The target is a MIT domain-containing protein from Pleurotus, possibly a single domain of it: MHGAEKGTLQQALSMAQEAVKLDTAKDSHGAVRAYIQSIKTLDTVIQRLTSSSQPDELQRVTSIRDTYIERVKLLSQRYSIPNEFNPQSQS

The starting binder is a nanobody, numbered sequentially along its chain: QVQLVESGGGLVQAGGSLRLSCAASGLTFSLYSLGWFRQAPGKEREFVAAILIDDSTQYADSVKGRFTISRDNSKNTQYLQMNSLKPEDTAVYYCAATKNLPPTDLEEYAYWGQGTQVTVSS

Predicted starting complex, target first:
């Protein structure tokens, strides 16, 4: 992994660590917002890894992102928080 | 056919150290967040430490700076290094695994070991 990708990954992981703290504190709206910020930052890393043909790192970062997406879906459905992973169109 | 097996518990004097291990069969630890919980007599099971799928860690305030969680995915094993042990650390320690968040909530964990006794004498 190159230096620019490594720096962006660290930003995404820091956002996720804050999201987990908010989640633990039962601030579900704050947690969802922070997870989504991390997910978007991870999408940037995934695009760069795809372009540079780094399949092992791509798989690892994708697995991390998917974990956060699943938590966002669960929290958003449980607390009726609209976002790209829980569109309000079902209401 | 998932099994989590703890080892390394025992009796130790206050100020001493122990290293707990948890080996898994039937699941691949690298795909899970892993945790340690403990239960003292007469108390509810409480969170001790977790290592998430991204290798970030979380600790209960009572163990920060003294305990270190780690894992070796090639051995399908996680570890809890416990230093500067106190009598208050006496408990049964449980290894656990989950794909859910947050890793501090015991109800998010689907897989549990049988526990290993840690006793810290003064």
């Amino acid at each position: 992994m190159h230096g620019a990708e490594k720096g962006t990954l660290q930003q995404a992981l820091s956002m996720a660590q804050e999201a987990v703290k908010l989640d633990t504190a039962k601030d579900s709206h704050g947690a969802v917002r922070a997870y989504i910020q991390s997910i978007k930052t991870l999408d940037t890393v995934i695009q760069r890894l795809t372009s540079s043909s780094q399949p092992d790192e791509l798989q690892r970062v994708t697995s991390i992102r998917d974990t956060y997406i699943e938590r966002v879906k669960l929290l958003s459905q449980r607390y009726s928080i609209p976002n790209e992973f829980n569109p309000q169109s079902q209401s | 056919q998932v099994q989590l097996v703890e080892s390394g518990g025992g009796l130790v004097q206050a100020g001493g150290s122990l290293r707990l291990s948890c080996a898994a069969s039937g699941l691949t630890f690298s795909l899970y967040s892993l945790g340690w919980f403990r239960q003292a007599p007469g108390k509810e099971r409480e969170f001790v430490a977790a290592i998430l799928i991204d290798d970030s860690t979380q600790y209960a305030d009572s163990v920060k700076g003294r305990f270190t969680i780690s894992r070796d995915n090639s051995k399908n094993t996680q570890y809890l290094q416990m230093n500067s042990l106190k009598p208050e650390d006496t408990a049964v320690y449980y290894c656990a695994a989950t794909k859910n968040l947050p890793p501090t909530d015991l109800e998010e964990y689907a897989y549990w070991g049988q526990g290993t006794q840690v006793t810290v004498s003064s």

The site is helical, with hydrophobic and aromatic residues (Leu13, Val20, Tyr35, Ile64, Tyr68) among polar and charged ones (Gln17, Asp23, Gln59, Ser63, Thr67, Arg71). The nanobody meets it through CDR2 and CDR3. All structures and binding changes here are computed, and none is measured experimentally.

The first design changes leucine 101 to arginine and proline 103 to phenylalanine, both in CDR3, and is predicted to impair binding severely. Leu101 sits against the target's Tyr35, Thr67 and Arg71 and hydrogen-bonds to Arg71 through its backbone, while Pro103 only grazes Val20. The variant has no reliable docking, perhaps because it brings a positive charge beside Arg71.

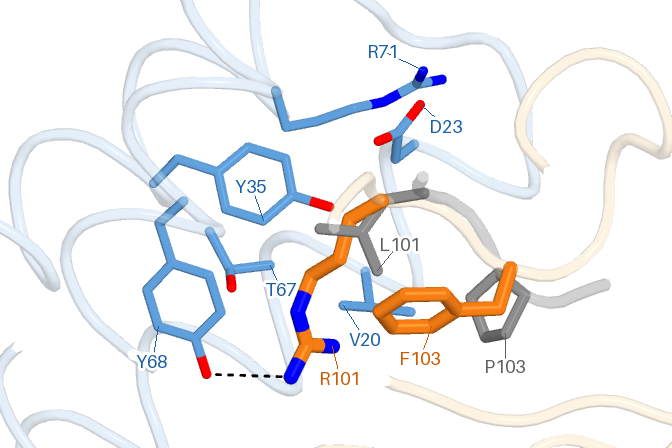
Arg101 and Phe103 near Val20, Tyr35 and Arg71, with old side chains gray, new ones orange and target residues blue. Throughout, dashed lines are the polar contacts of just the one model drawn; the text follows the consensus of the predictions, so the two can differ.

Changing leucine 52 to aspartate in CDR2, with proline 103 to glycine, is also predicted to impair binding greatly. Leu52 covers the target's Val20, and the variant has no dependable placement. A carboxylate is a poor partner for valine, and glycine may loosen CDR3.

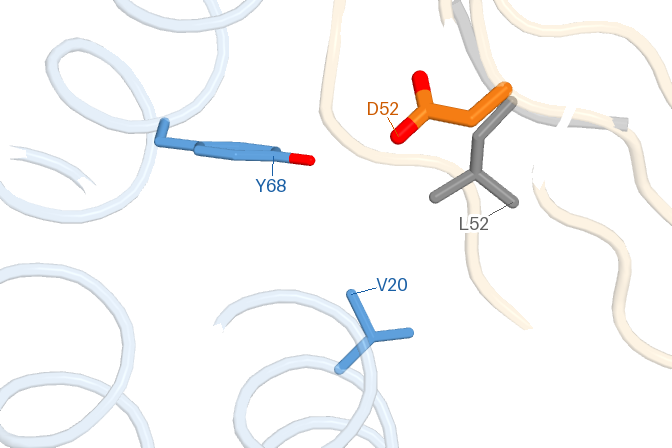
Leucine 52 to aspartate, overlaid on the earlier pose, near Val20 and Tyr68.

With serine 56 to proline and leucine 101 to phenylalanine, predicted binding is badly impaired. Ser56 of CDR2 originally rests on the target's Gln17, but the new docking is uncertain. Proline could distort that loop, or the rigid ring could fit poorly in leucine's place.

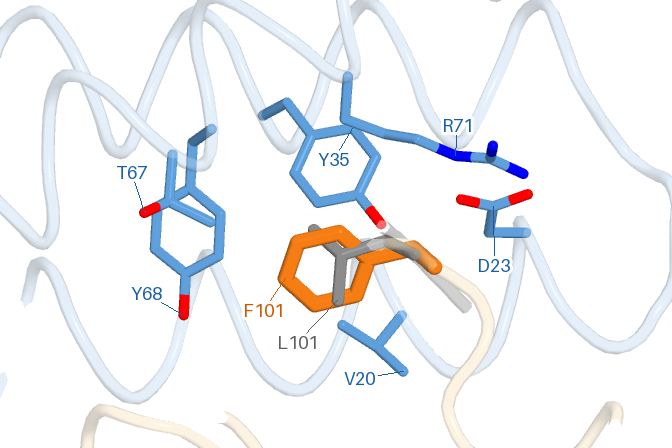
Leucine 101 to phenylalanine among Tyr35, Thr67, Tyr68 and Arg71.

Leucine 101 to asparagine, paired with proline 103 to lysine, is predicted to impair binding sharply. No trustworthy complex emerges. Asparagine is close to leucine in size but polar, so it plausibly gives up the hydrophobic contact with the target's Tyr35, though lysine may share the blame.

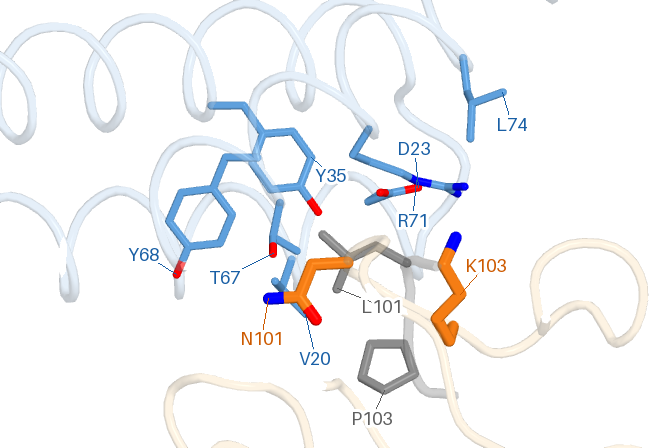
Asn101 and Lys103 near Val20, Asp23, Tyr35 and Arg71.

Isoleucine 53 to methionine in CDR2 and glutamate 108 to tyrosine in CDR3 are together predicted to improve binding. Met53 keeps isoleucine's contacts with the target's Ser63 and Ile64, while Tyr108 replaces a salt bridge to Arg71 with a hydrogen bond. Neither can be credited alone, and both carry forward in the best design so far.

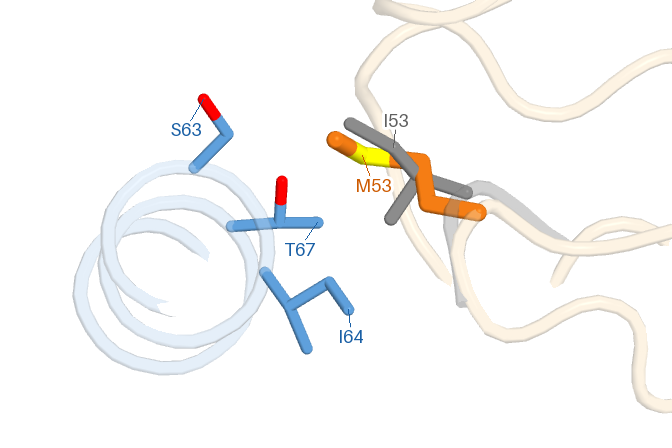
Isoleucine 53 to methionine beside Ser63, Ile64 and Thr67.

On this background, leucine 101 to arginine with tyrosine 108 to methionine is predicted to impair binding drastically. Leu101, which now also touches the target's Tyr68, and Tyr108 are both partners of Arg71. Replacing them leaves no credible binding mode, possibly through charge repulsion and the loss of tyrosine's hydroxyl.

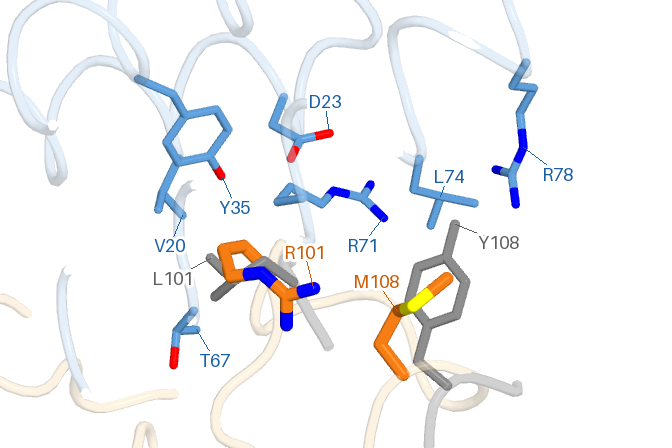
Arg101 and Met108 near Tyr35, Arg71, Leu74 and Arg78.

Threonine 104 to asparagine and tyrosine 108 to phenylalanine, both in CDR3, leave predicted binding essentially unchanged. Position 104 only brushes the target's Thr24 either way. Phe108 lies against Arg71 instead of hydrogen-bonding to it, and Leu101 gains contact with Val20. The ring may therefore matter more than the hydroxyl. Neither mutation is kept.

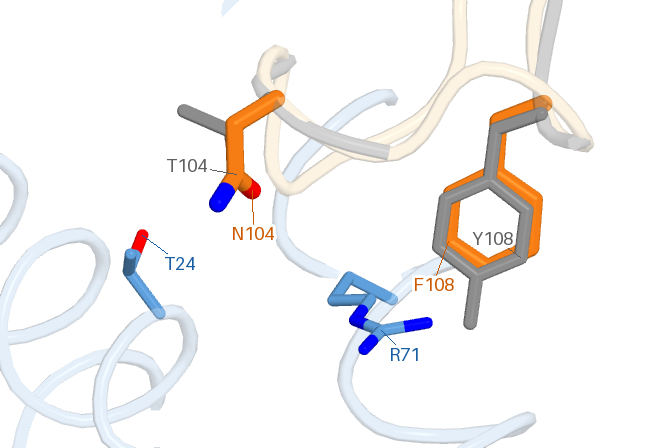
Phe108 and Asn104 with Arg71 and Thr24.

Next, asparagine 100 to arginine and alanine 110 to aspartate are predicted to improve binding. Neither CDR3 position touches the target consistently before or after, and Leu101 even loses its contact with Thr67, so the contacts do not explain the gain. Both mutations join the best design so far.

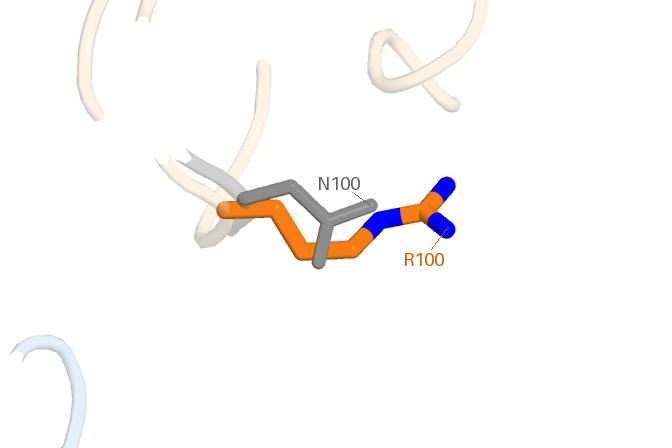
Asparagine 100 to arginine, with no target residue near enough to draw.

In CDR2, aspartate 54 to tyrosine with serine 56 to histidine is predicted to impair binding heavily. By now Asp54 touches the target's Leu13 and hydrogen-bonds to Gln17. Tyr54 instead bonds to Glu57 and Arg60 and reaches Leu9 and Ile64, while His56 bonds to the Leu13 backbone. However, Leu52 leaves Val20, and Met53 leaves Ser63 and Thr67. The larger rings seem to make new contacts by displacing the rest of the loop.

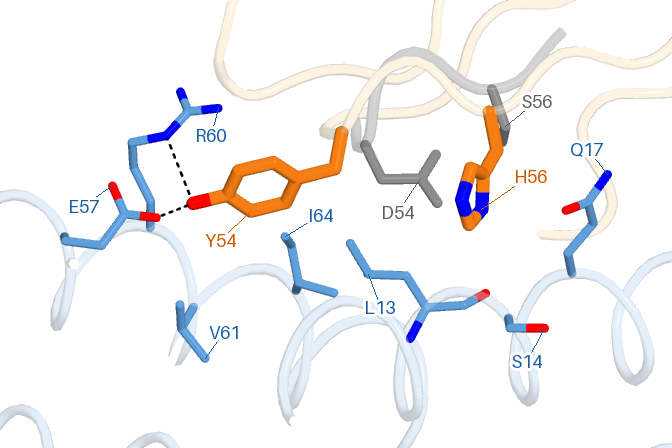
Tyr54 and His56 among Leu13, Gln17, Glu57, Arg60 and Ile64.

Predicted binding improves with leucine 31 to phenylalanine in CDR1 and methionine 53 to glutamine. Phe31 reaches the target's Gln59, where leucine made no lasting contact. Gln53 gives up methionine's contacts with Ser63 and Ile64 but adds a hydrogen bond to Thr67, whose hydroxyl suits an amide. Leu101 also regains Thr67. This becomes the best design so far, with the credit undivided.

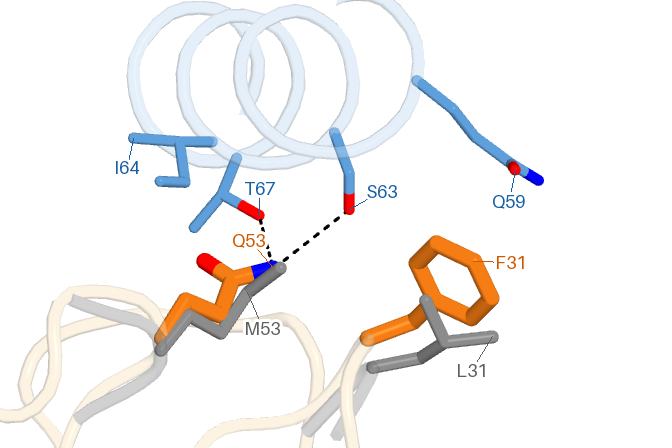
Gln53 and Phe31 with Gln59, Ser63, Ile64 and Thr67.

Phenylalanine 31 to threonine plus leucine 101 to phenylalanine is predicted to impair binding severely, leaving the docking unresolved. Threonine is probably too short to reach the target's Gln59. Leu101 now nestles among Val20, Tyr35, Thr67, Tyr68 and Arg71, a space that may not accept a flat ring.

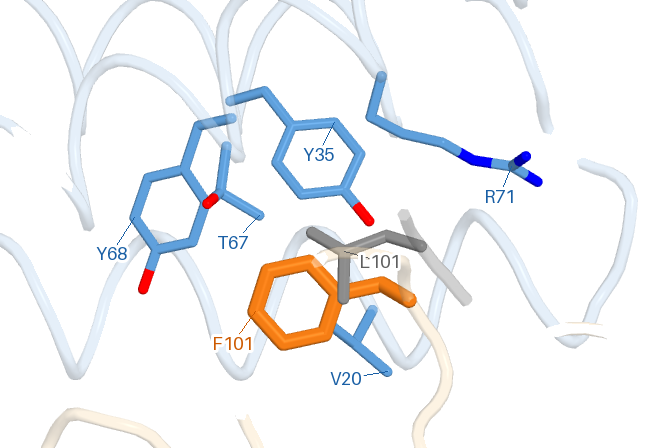
Leucine 101 to phenylalanine amid Val20, Tyr35, Thr67, Tyr68 and Arg71.

Shortening two side chains, leucine 52 to valine and aspartate 54 to serine, is predicted to impair binding greatly. Val52 falls short of the target's Val20, and Ser54 still touches Leu13 but loses the hydrogen bond to Gln17. A new bond from the binder's Gln58 to Thr24 apparently cannot compensate.

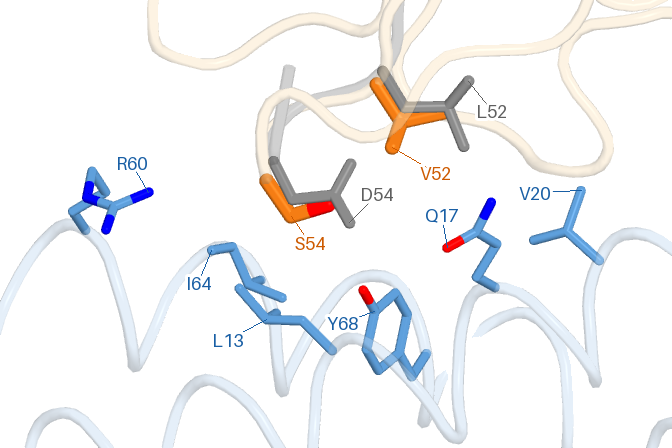
Ser54 and Val52 near Leu13, Gln17 and Val20.

Glutamine 53 to asparagine and proline 102 to alanine are predicted to impair binding badly, and the complex becomes uncertain. The shorter amide may miss the target's Thr67. Pro102 rests on Asp23, and its ring may also hold the neighboring Leu101 in position.

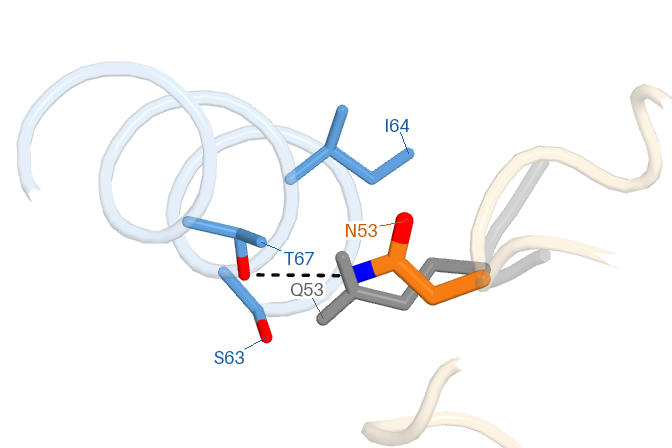
Glutamine 53 to asparagine beside Ser63, Ile64 and Thr67.

A large predicted impairment also follows phenylalanine 31 to leucine with proline 102 to aspartate. No reliable arrangement is found. Earlier designs dock with Leu31, so suspicion falls more on Asp102, which removes proline's rigidity and puts a negative charge near the target's Asp23.

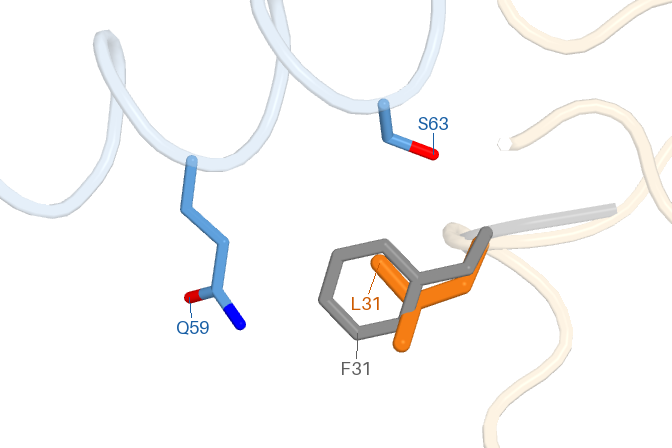
Phenylalanine 31 to leucine, overlaid on the earlier pose, near Gln59 and Ser63.

Glutamine 53 to arginine with tyrosine 108 to isoleucine is predicted to impair binding sharply. Arg53 hydrogen-bonds to both Ser63 and Thr67 of the target, and the binder's Gln58 and Pro103 pick up Thr24 and Val20. Yet Leu101 loses Val20, and Ile108 has no stable contact, whereas Tyr108 both bonds to Arg71 and lies against it. Losing that ring may outweigh the added bonds.

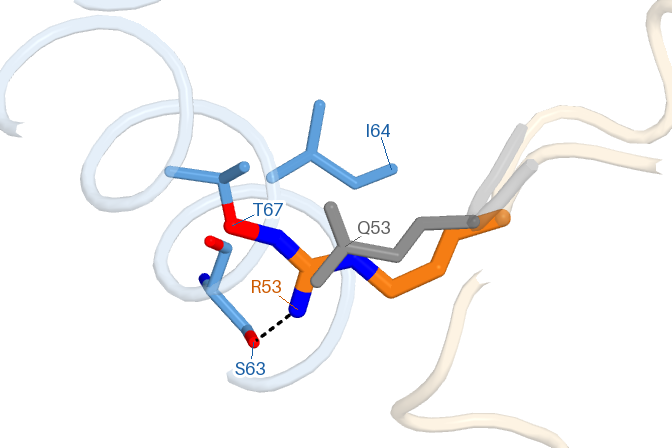
Glutamine 53 to arginine with Ser63, Ile64 and Thr67.

Leucine 52 to tryptophan and aspartate 54 to glutamine are predicted to impair binding heavily. Trp52 spans the target's Gln17 and Val20, but Gln54 keeps only Leu13, losing the Gln17 bond. Gln53 shifts toward Tyr68, Phe31 leaves Gln59, and Pro103 touches Val20 in place of Leu101. The extra bulk appears to reseat the nanobody.

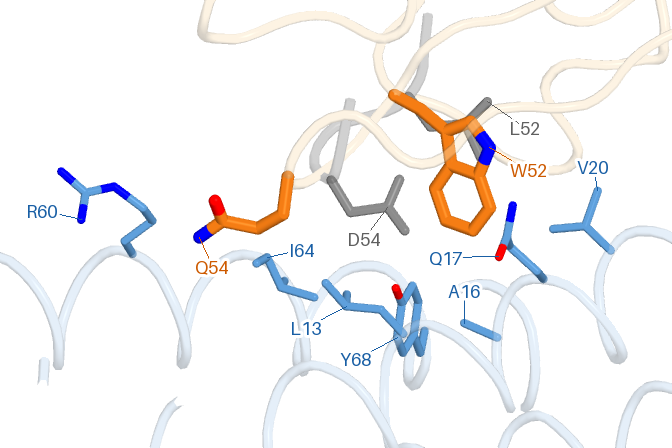
Gln54 and Trp52 near Leu13, Gln17, Val20 and Tyr68.

The best design overall carries Phe31, Gln53, Arg100, Tyr108 and Asp110. It has a confidently modelled interface and is predicted to bind far better than the start: QVQLVESGGGLVQAGGSLRLSCAASGLTFSFYSLGWFRQAPGKEREFVAAILQDDSTQYADSVKGRFTISRDNSKNTQYLQMNSLKPEDTAVYYCAATKRLPPTDLEYYDYWGQGTQVTVSS

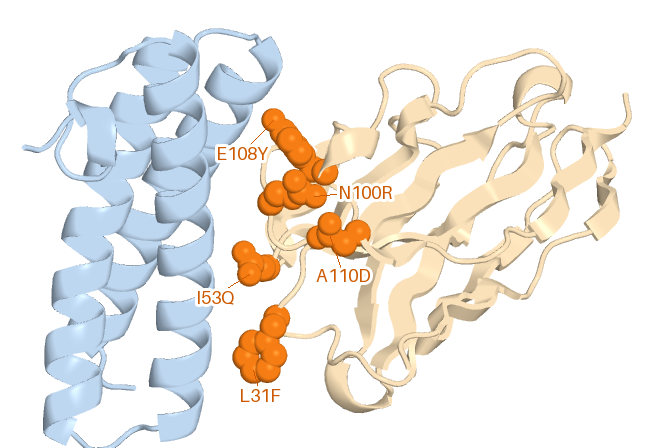
The final complex, with the target pale blue, the binder pale orange and side chains that differ from the start as orange spheres.

Since every design changes two residues, the lessons about single positions are inferences. The predictions favor leucine at binder position 101, set among the target's Val20, Tyr35, Thr67, Tyr68 and Arg71, with Pro102 beside it on Asp23. They favor an aromatic ring at 108 against Arg71 and phenylalanine at 31 on Gln59. In CDR2 they favor a medium-sized hydrophobic Leu52 on Val20, a Gln53 long enough to bond to Thr67, and a compact Asp54 and Ser56 at Gln17. Arg100 and Asp110 are favored as a pair, without direct contact.

The predictions disfavor charged, polar or aromatic replacements for Leu101, removal of the prolines at 102 and 103, aliphatic side chains at 108, and resizing positions 52 and 54. On this surface, added contacts are not expected to help when they displace the existing ones.